Designing a nanobody against a DUF1858 domain-containing protein

How can one binder satisfy acidic, basic and oily side chains that lie close together? That is the problem posed by a mostly helical site on a DUF1858 domain-containing protein from Mycoplasmatota. Every structure and binding effect described here is computed, and none has been measured.

Target sequence: MTNISIHTSLAELIKTYPEIKEILLSLGYEKIESPLILKTVGRLMTLNKFSELNDISMEHLKNVFARHGFTLT

Starting nanobody: QVQLVESGGGLVQAGGSLRLSCAASGIISKNNILAWYRQDPGKQRALVARIFSRGSTYYDDSVKGRFTISRDNAKNTVHLQMNSLKPEDTAVYYCNADDPKEEIRYWGQGTQVTVSS

This is the structural model for those sequences.
């Protein structure tokens, strides 16, 4: 299990763990596929904000990420 | 209502090959994550290989270089090409489709793979 912070930017998370981009796509966040969006919004977006803005509970996100070996902290 | 149906299992001698296939009988999201799991007697199902909607793959270390997962989104199928089979590969293999957005996971009924020495 790899610990990741819900307050780290999506751009930084994906730089460190490229698999996270695929997980976000599977959750329906297709915007993350755009390099422009990743370089701009992705530097400000976090999993905490993603949860709030997309009406996906933190419990839901924790379960999804745990299936891929990530512990959200 | 989605059903996953595995095929291609059977008995094979060590060093041989099998190709597992899995077909979905309903509509699944193109963003679904597709996978093969195995189950040994008395153990929980273990991930063997995973393929994301954009084609990225993950393999358990024990099968890396020998197994290849592939998907055809137009046909709603996933395959596992199993080469250089070893007796340790003997297990029931399950097809899995995961829809993380809807929190829905689909499982097949499993197909037996038996590798004799």

Numbering is sequential along each chain, with no antibody scheme. Each candidate makes substitutions in the best nanobody so far, called the incumbent.

What does P100R do in CDR3? It comes out far behind in the prediction. Proline rests against target S26, L27 and V64, with a backbone hydrogen bond to H60. The candidate has no reliable pose, perhaps because this largely nonpolar patch accommodates a charge poorly.

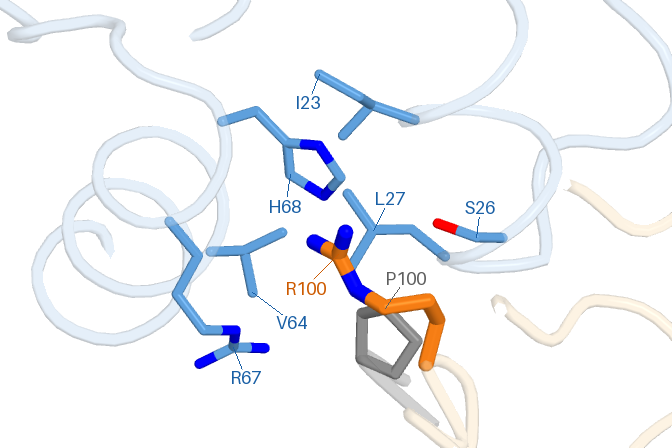
P100R, overlaid on the earlier pose near target S26, L27 and V64, with the old side chain gray, the new one orange and target residues blue. Only one of the repeated predictions is pictured each time, with dashes for its possible hydrogen bonds; the text goes by what most predictions agree on, which may be fewer bonds.

How do I33F in CDR1 and D98A in CDR3 fare together? They fall far behind. Isoleucine touches target S26, and aspartate forms a salt bridge with target R67. With no dependable model of the new complex, either the added bulk or the lost charge could be responsible.

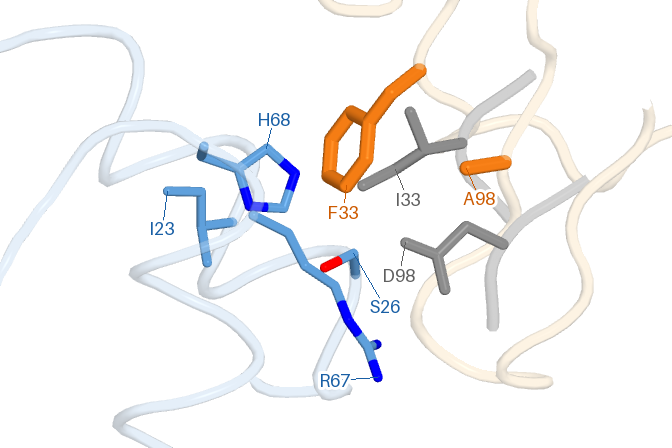
I33F and D98A beside target I23, S26, R67 and H68.

What about R54F in CDR2 with K101R in CDR3? The prediction puts this candidate far behind, its placement uncertain. In the incumbent, R54 pairs with target E33 and K101 lies against target L27. Phenylalanine cannot keep that salt bridge, but the two substitutions cannot be judged separately here.

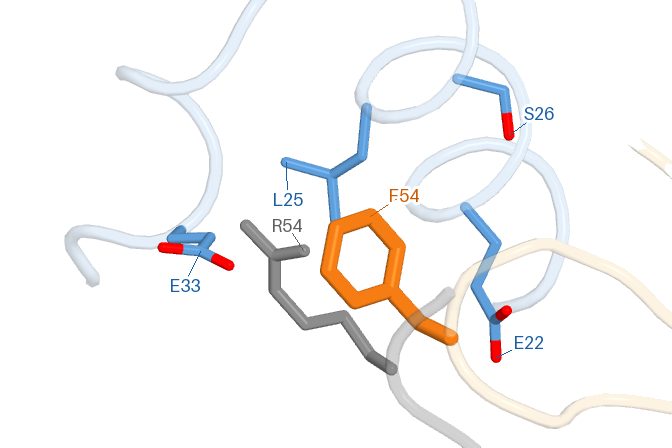
R54F near target E22, L25, S26 and E33.

Where does F52Y in CDR2 with P100L land? It comes out far ahead and becomes the incumbent. Tyrosine keeps the ring's contacts with target E19, E22 and H68 and adds hydrogen bonds to E19 and H68. Leucine meets the same residues as proline, possibly filling the patch better. Binder N31 gains a backbone hydrogen bond with target S26, as do binder R54 and S56 with target E22, while binder E103 loses its hydrogen bond to target H60. Neither substitution can claim sole credit.

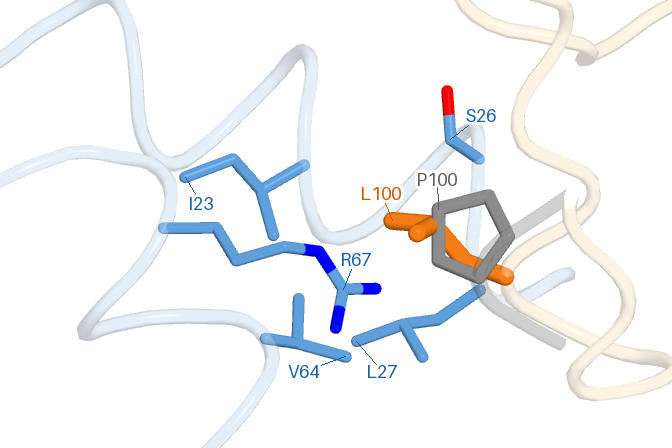
P100L among target I23, S26, L27, V64 and R67.

Does I33T make a difference? It finishes about level, so the incumbent keeps isoleucine. The smaller threonine only grazes target S26 and H68, where isoleucine sits snugly, while binder Y52 picks up contact with target I23. Close packing at position 33 may matter little.

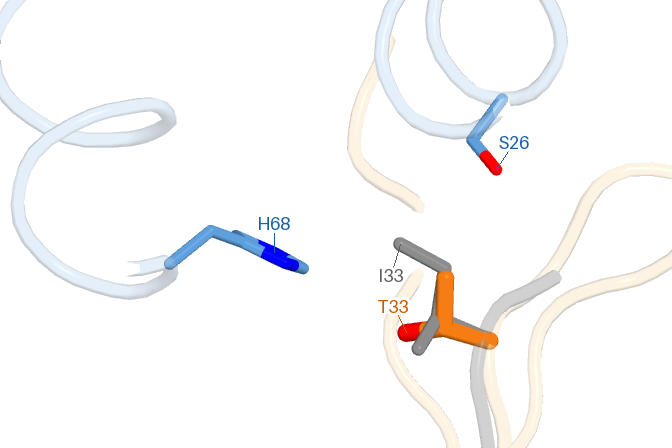
I33T next to target S26 and H68.

What follows from E103L in CDR3? The candidate drops far behind. Both side chains lean on target H60, so the contacts do not explain the result. Losing a negative charge near target R67 is one possible cause.

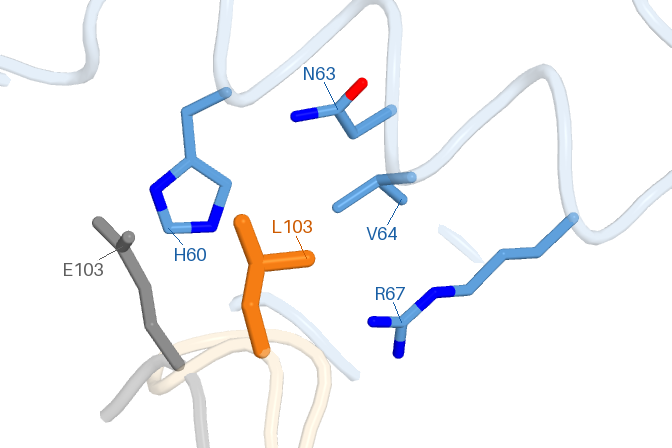
E103L with target H60, N63, V64 and R67.

How does the combination of N31L, Y58K and E103D compare? It comes out ahead in the prediction, and all three are carried forward. In CDR1, leucine keeps the backbone hydrogen bond to target S26 and trades a hydrogen bond with E30 for packing. In CDR2, lysine forms a salt bridge with target E19, where tyrosine has no lasting contact. Aspartate stays against target H60 and adds a salt bridge to R67.

Elsewhere, binder L100 reaches target I23, while three hydrogen bonds disappear, from binder R50, Y52 and R54 to target R67, H68 and E22 respectively. The new charge pairs plausibly outweigh these losses, though no substitution is isolated.

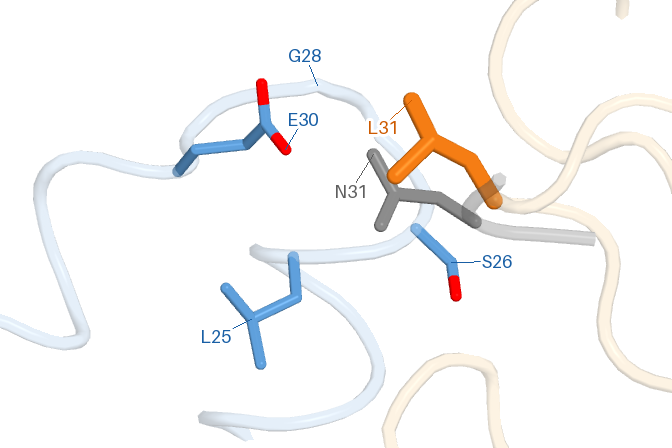
N31L near target L25, S26, G28 and E30.

What is the effect of Y52A? It ends up far behind. Tyrosine hydrogen-bonds to target E19 and lies across E19 and E22. Alanine has neither ring nor hydroxyl, which may be why no convincing pose emerges.

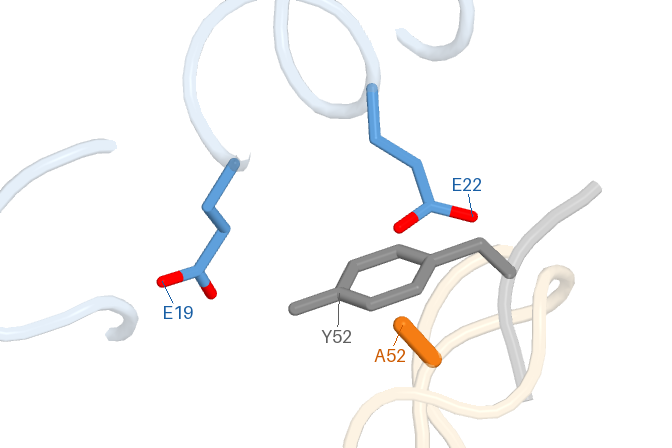
Y52A beside target E19 and E22.

How does K101R do alone? It moves ahead and joins the incumbent. Arginine rests on target L27 just as lysine does, so the contacts leave the gain unexplained. The result casts suspicion on R54F in the earlier pairing, although the surrounding design has since changed.

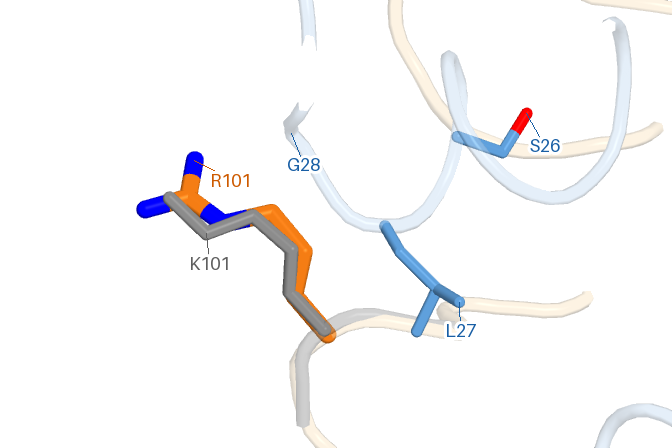
K101R alongside target S26, L27 and G28.

What happens with L100F? The prediction places it far behind. Leucine nestles among target I23, S26, L27 and V64, whereas the phenylalanine candidate cannot be positioned with confidence. Both are hydrophobic, which suggests that size and shape also count here.

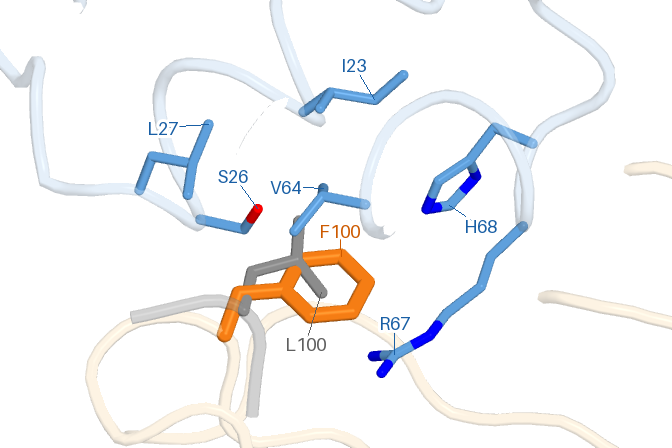
L100F among target I23, S26, L27 and V64.

Where does R101S leave the design? It trails far behind the incumbent. Serine only brushes target S26 and L27, in place of arginine's packing against L27. Binder D98 loses its packing with target R67 and its hydrogen bond to H68, and binder L100 loses target I23, although binder Y52 regains target H68. A long side chain may help seat the whole CDR3 loop.

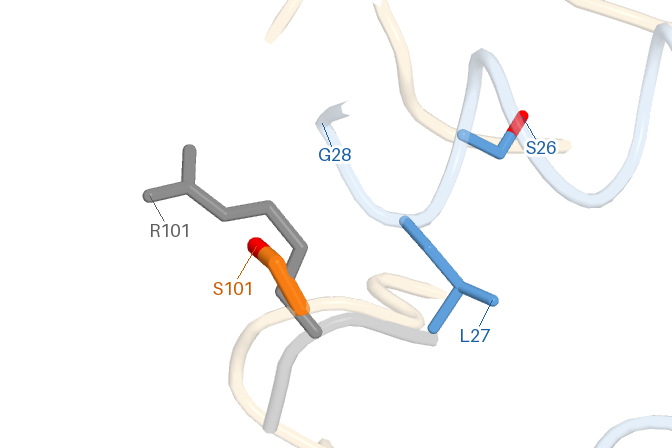
R101S near target S26, L27 and G28.

What do R54K, D98S and R101Q do together? They come out far behind, with no trustworthy pose. The original residues supply salt bridges to target E33 and R67, a hydrogen bond to H68 and packing against L27. Two charges vanish and one side chain keeps its charge with less reach, so any of the three could contribute.

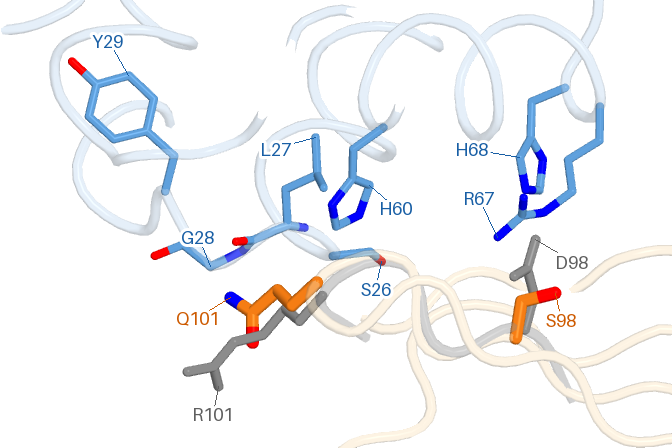
R101Q and D98S, overlaid on the earlier pose near target L27, R67 and H68.

How about D98E, E102T and D103Y, all in CDR3? This candidate lands far behind, and its pose is unresolved. In the incumbent, both aspartates pair with target R67, and D103 also hydrogen-bonds to target N63, while E102 scarcely meets target H60. Disturbed charge pairing is a reasonable but unproven explanation.

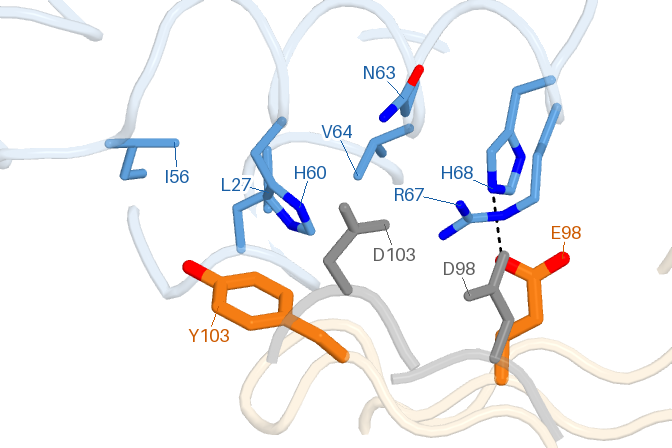
D103Y and D98E with target H60, N63, R67 and H68.

What comes of pairing D98S with L100I? The pair finishes far behind in the prediction. Serine makes no persistent contact, giving up target R67 and H68. Isoleucine keeps most of leucine's contacts but misses target I23. Hydrogen bonds from binder S56 to target E22 and from binder D103 to target N63 also go, though S56 now packs against its partner. The lost salt bridge and the altered branching may both matter.

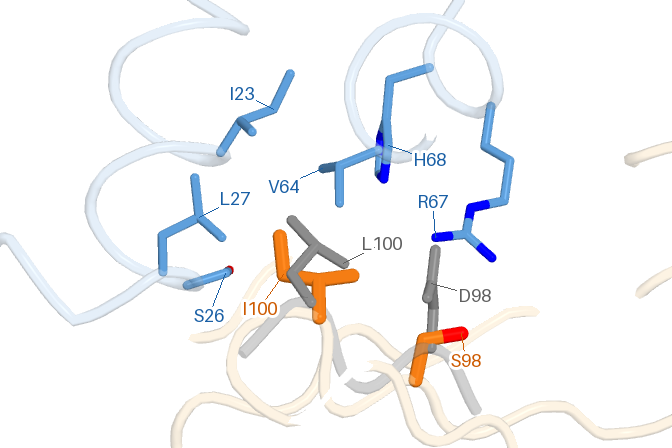
L100I and D98S beside target I23, L27, V64, R67 and H68.

How does L100K fare? It falls far behind. Leucine's fit against target I23, L27 and V64 gives way to an uncertain pose. As with arginine here, the likely difficulty is placing a charge against nonpolar side chains.

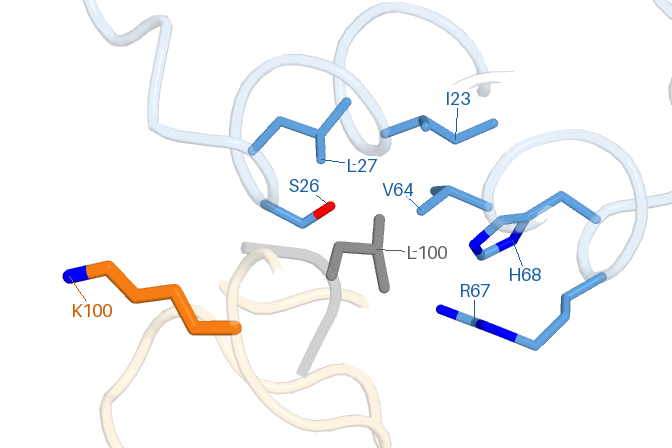
L100K among target I23, S26, L27 and V64.

What does Y52R bring? It puts the candidate far behind. Arginine could in principle pair with target E19 or E22, which tyrosine contacts, yet no reliable complex is modelled. Opposite charge apparently cannot replace the ring's fit.

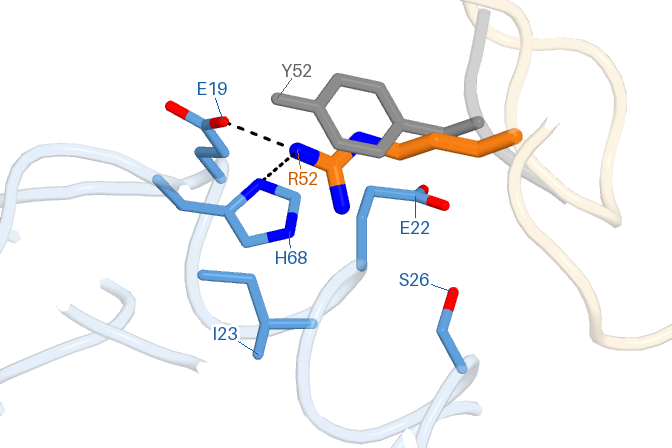
Y52R near target E19, E22 and H68.

Where does Y52N stand? It comes out far behind, without a settled pose. Asparagine can form hydrogen bonds, but is probably too short to reproduce tyrosine's bond to target E19 and its coverage of E22.

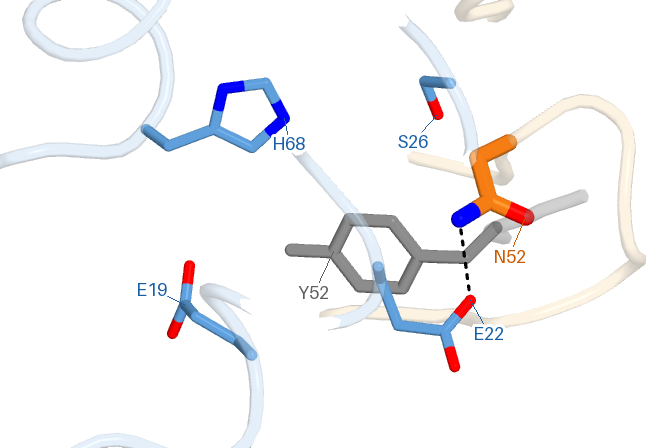
Y52N with target E19, E22, S26 and H68.

What results from I33N, Y52Q and D98H? The prediction leaves them far behind and gives no firm placement. The substitutions alter residues that touch target S26 and H68, cover E19 and E22, and pair with R67. Losing the ring or the acid could be costly, but their shares are unknown.

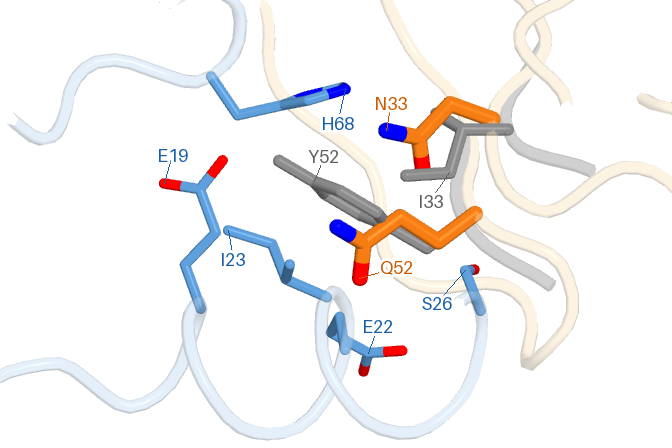
Y52Q and I33N, overlaid on the earlier pose near target E19, E22, S26 and H68.

How do Y52H, K58R and D103V compare with the incumbent? They come out far behind, with the pose in doubt. Binder Y52 and K58 both engage target E19, and binder D103 engages target H60, N63 and R67. Histidine is a smaller ring, arginine reshapes the positive charge and valine removes an acid, so no single cause can be assigned.

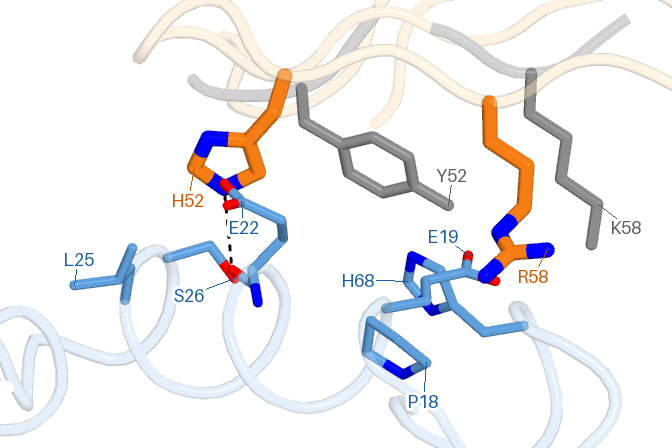
Y52H and K58R beside target P18, E19, E22 and H68.

The best design overall carries N31L, F52Y, Y58K, P100L, K101R and E103D. It comes out far ahead of the starting nanobody in the prediction, with a confidently modelled interface.

Final sequence: QVQLVESGGGLVQAGGSLRLSCAASGIISKLNILAWYRQDPGKQRALVARIYSRGSTKYDDSVKGRFTISRDNAKNTVHLQMNSLKPEDTAVYYCNADDLREDIRYWGQGTQVTVSS

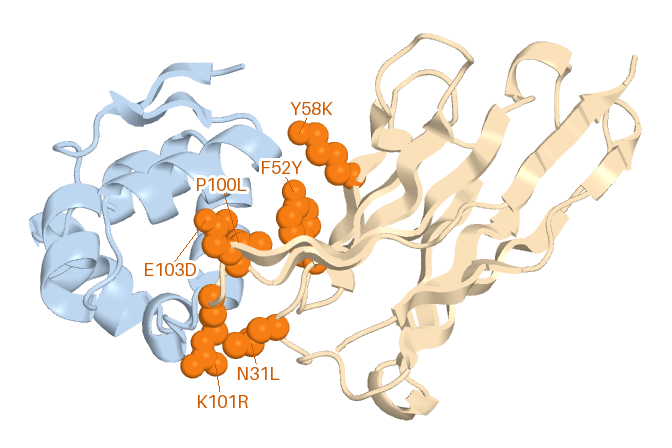
The whole final complex, with the target pale blue, the binder pale orange and side chains that differ from the start as orange spheres.

The predictions favor a binder with leucine at position 100, set against target I23, L27 and V64, and tyrosine at 52, lying across target E19 and E22. Around these they favor matched charges: binder R50 and K58 for target E19, binder R54 for target E33, and binder D98 and D103 for target R67. Support for those pairs comes from modelled contacts and combined substitutions. At binder position 101, arginine against target L27 is preferred to lysine, while position 33 accepts either isoleucine or threonine.

For predicted binding, the choices to avoid are a positive charge or phenylalanine at binder position 100, alanine, asparagine or arginine at 52, and serine at 101. Every candidate that removes the acid at 98 or 103 also comes out far behind, so the predictions favor keeping both.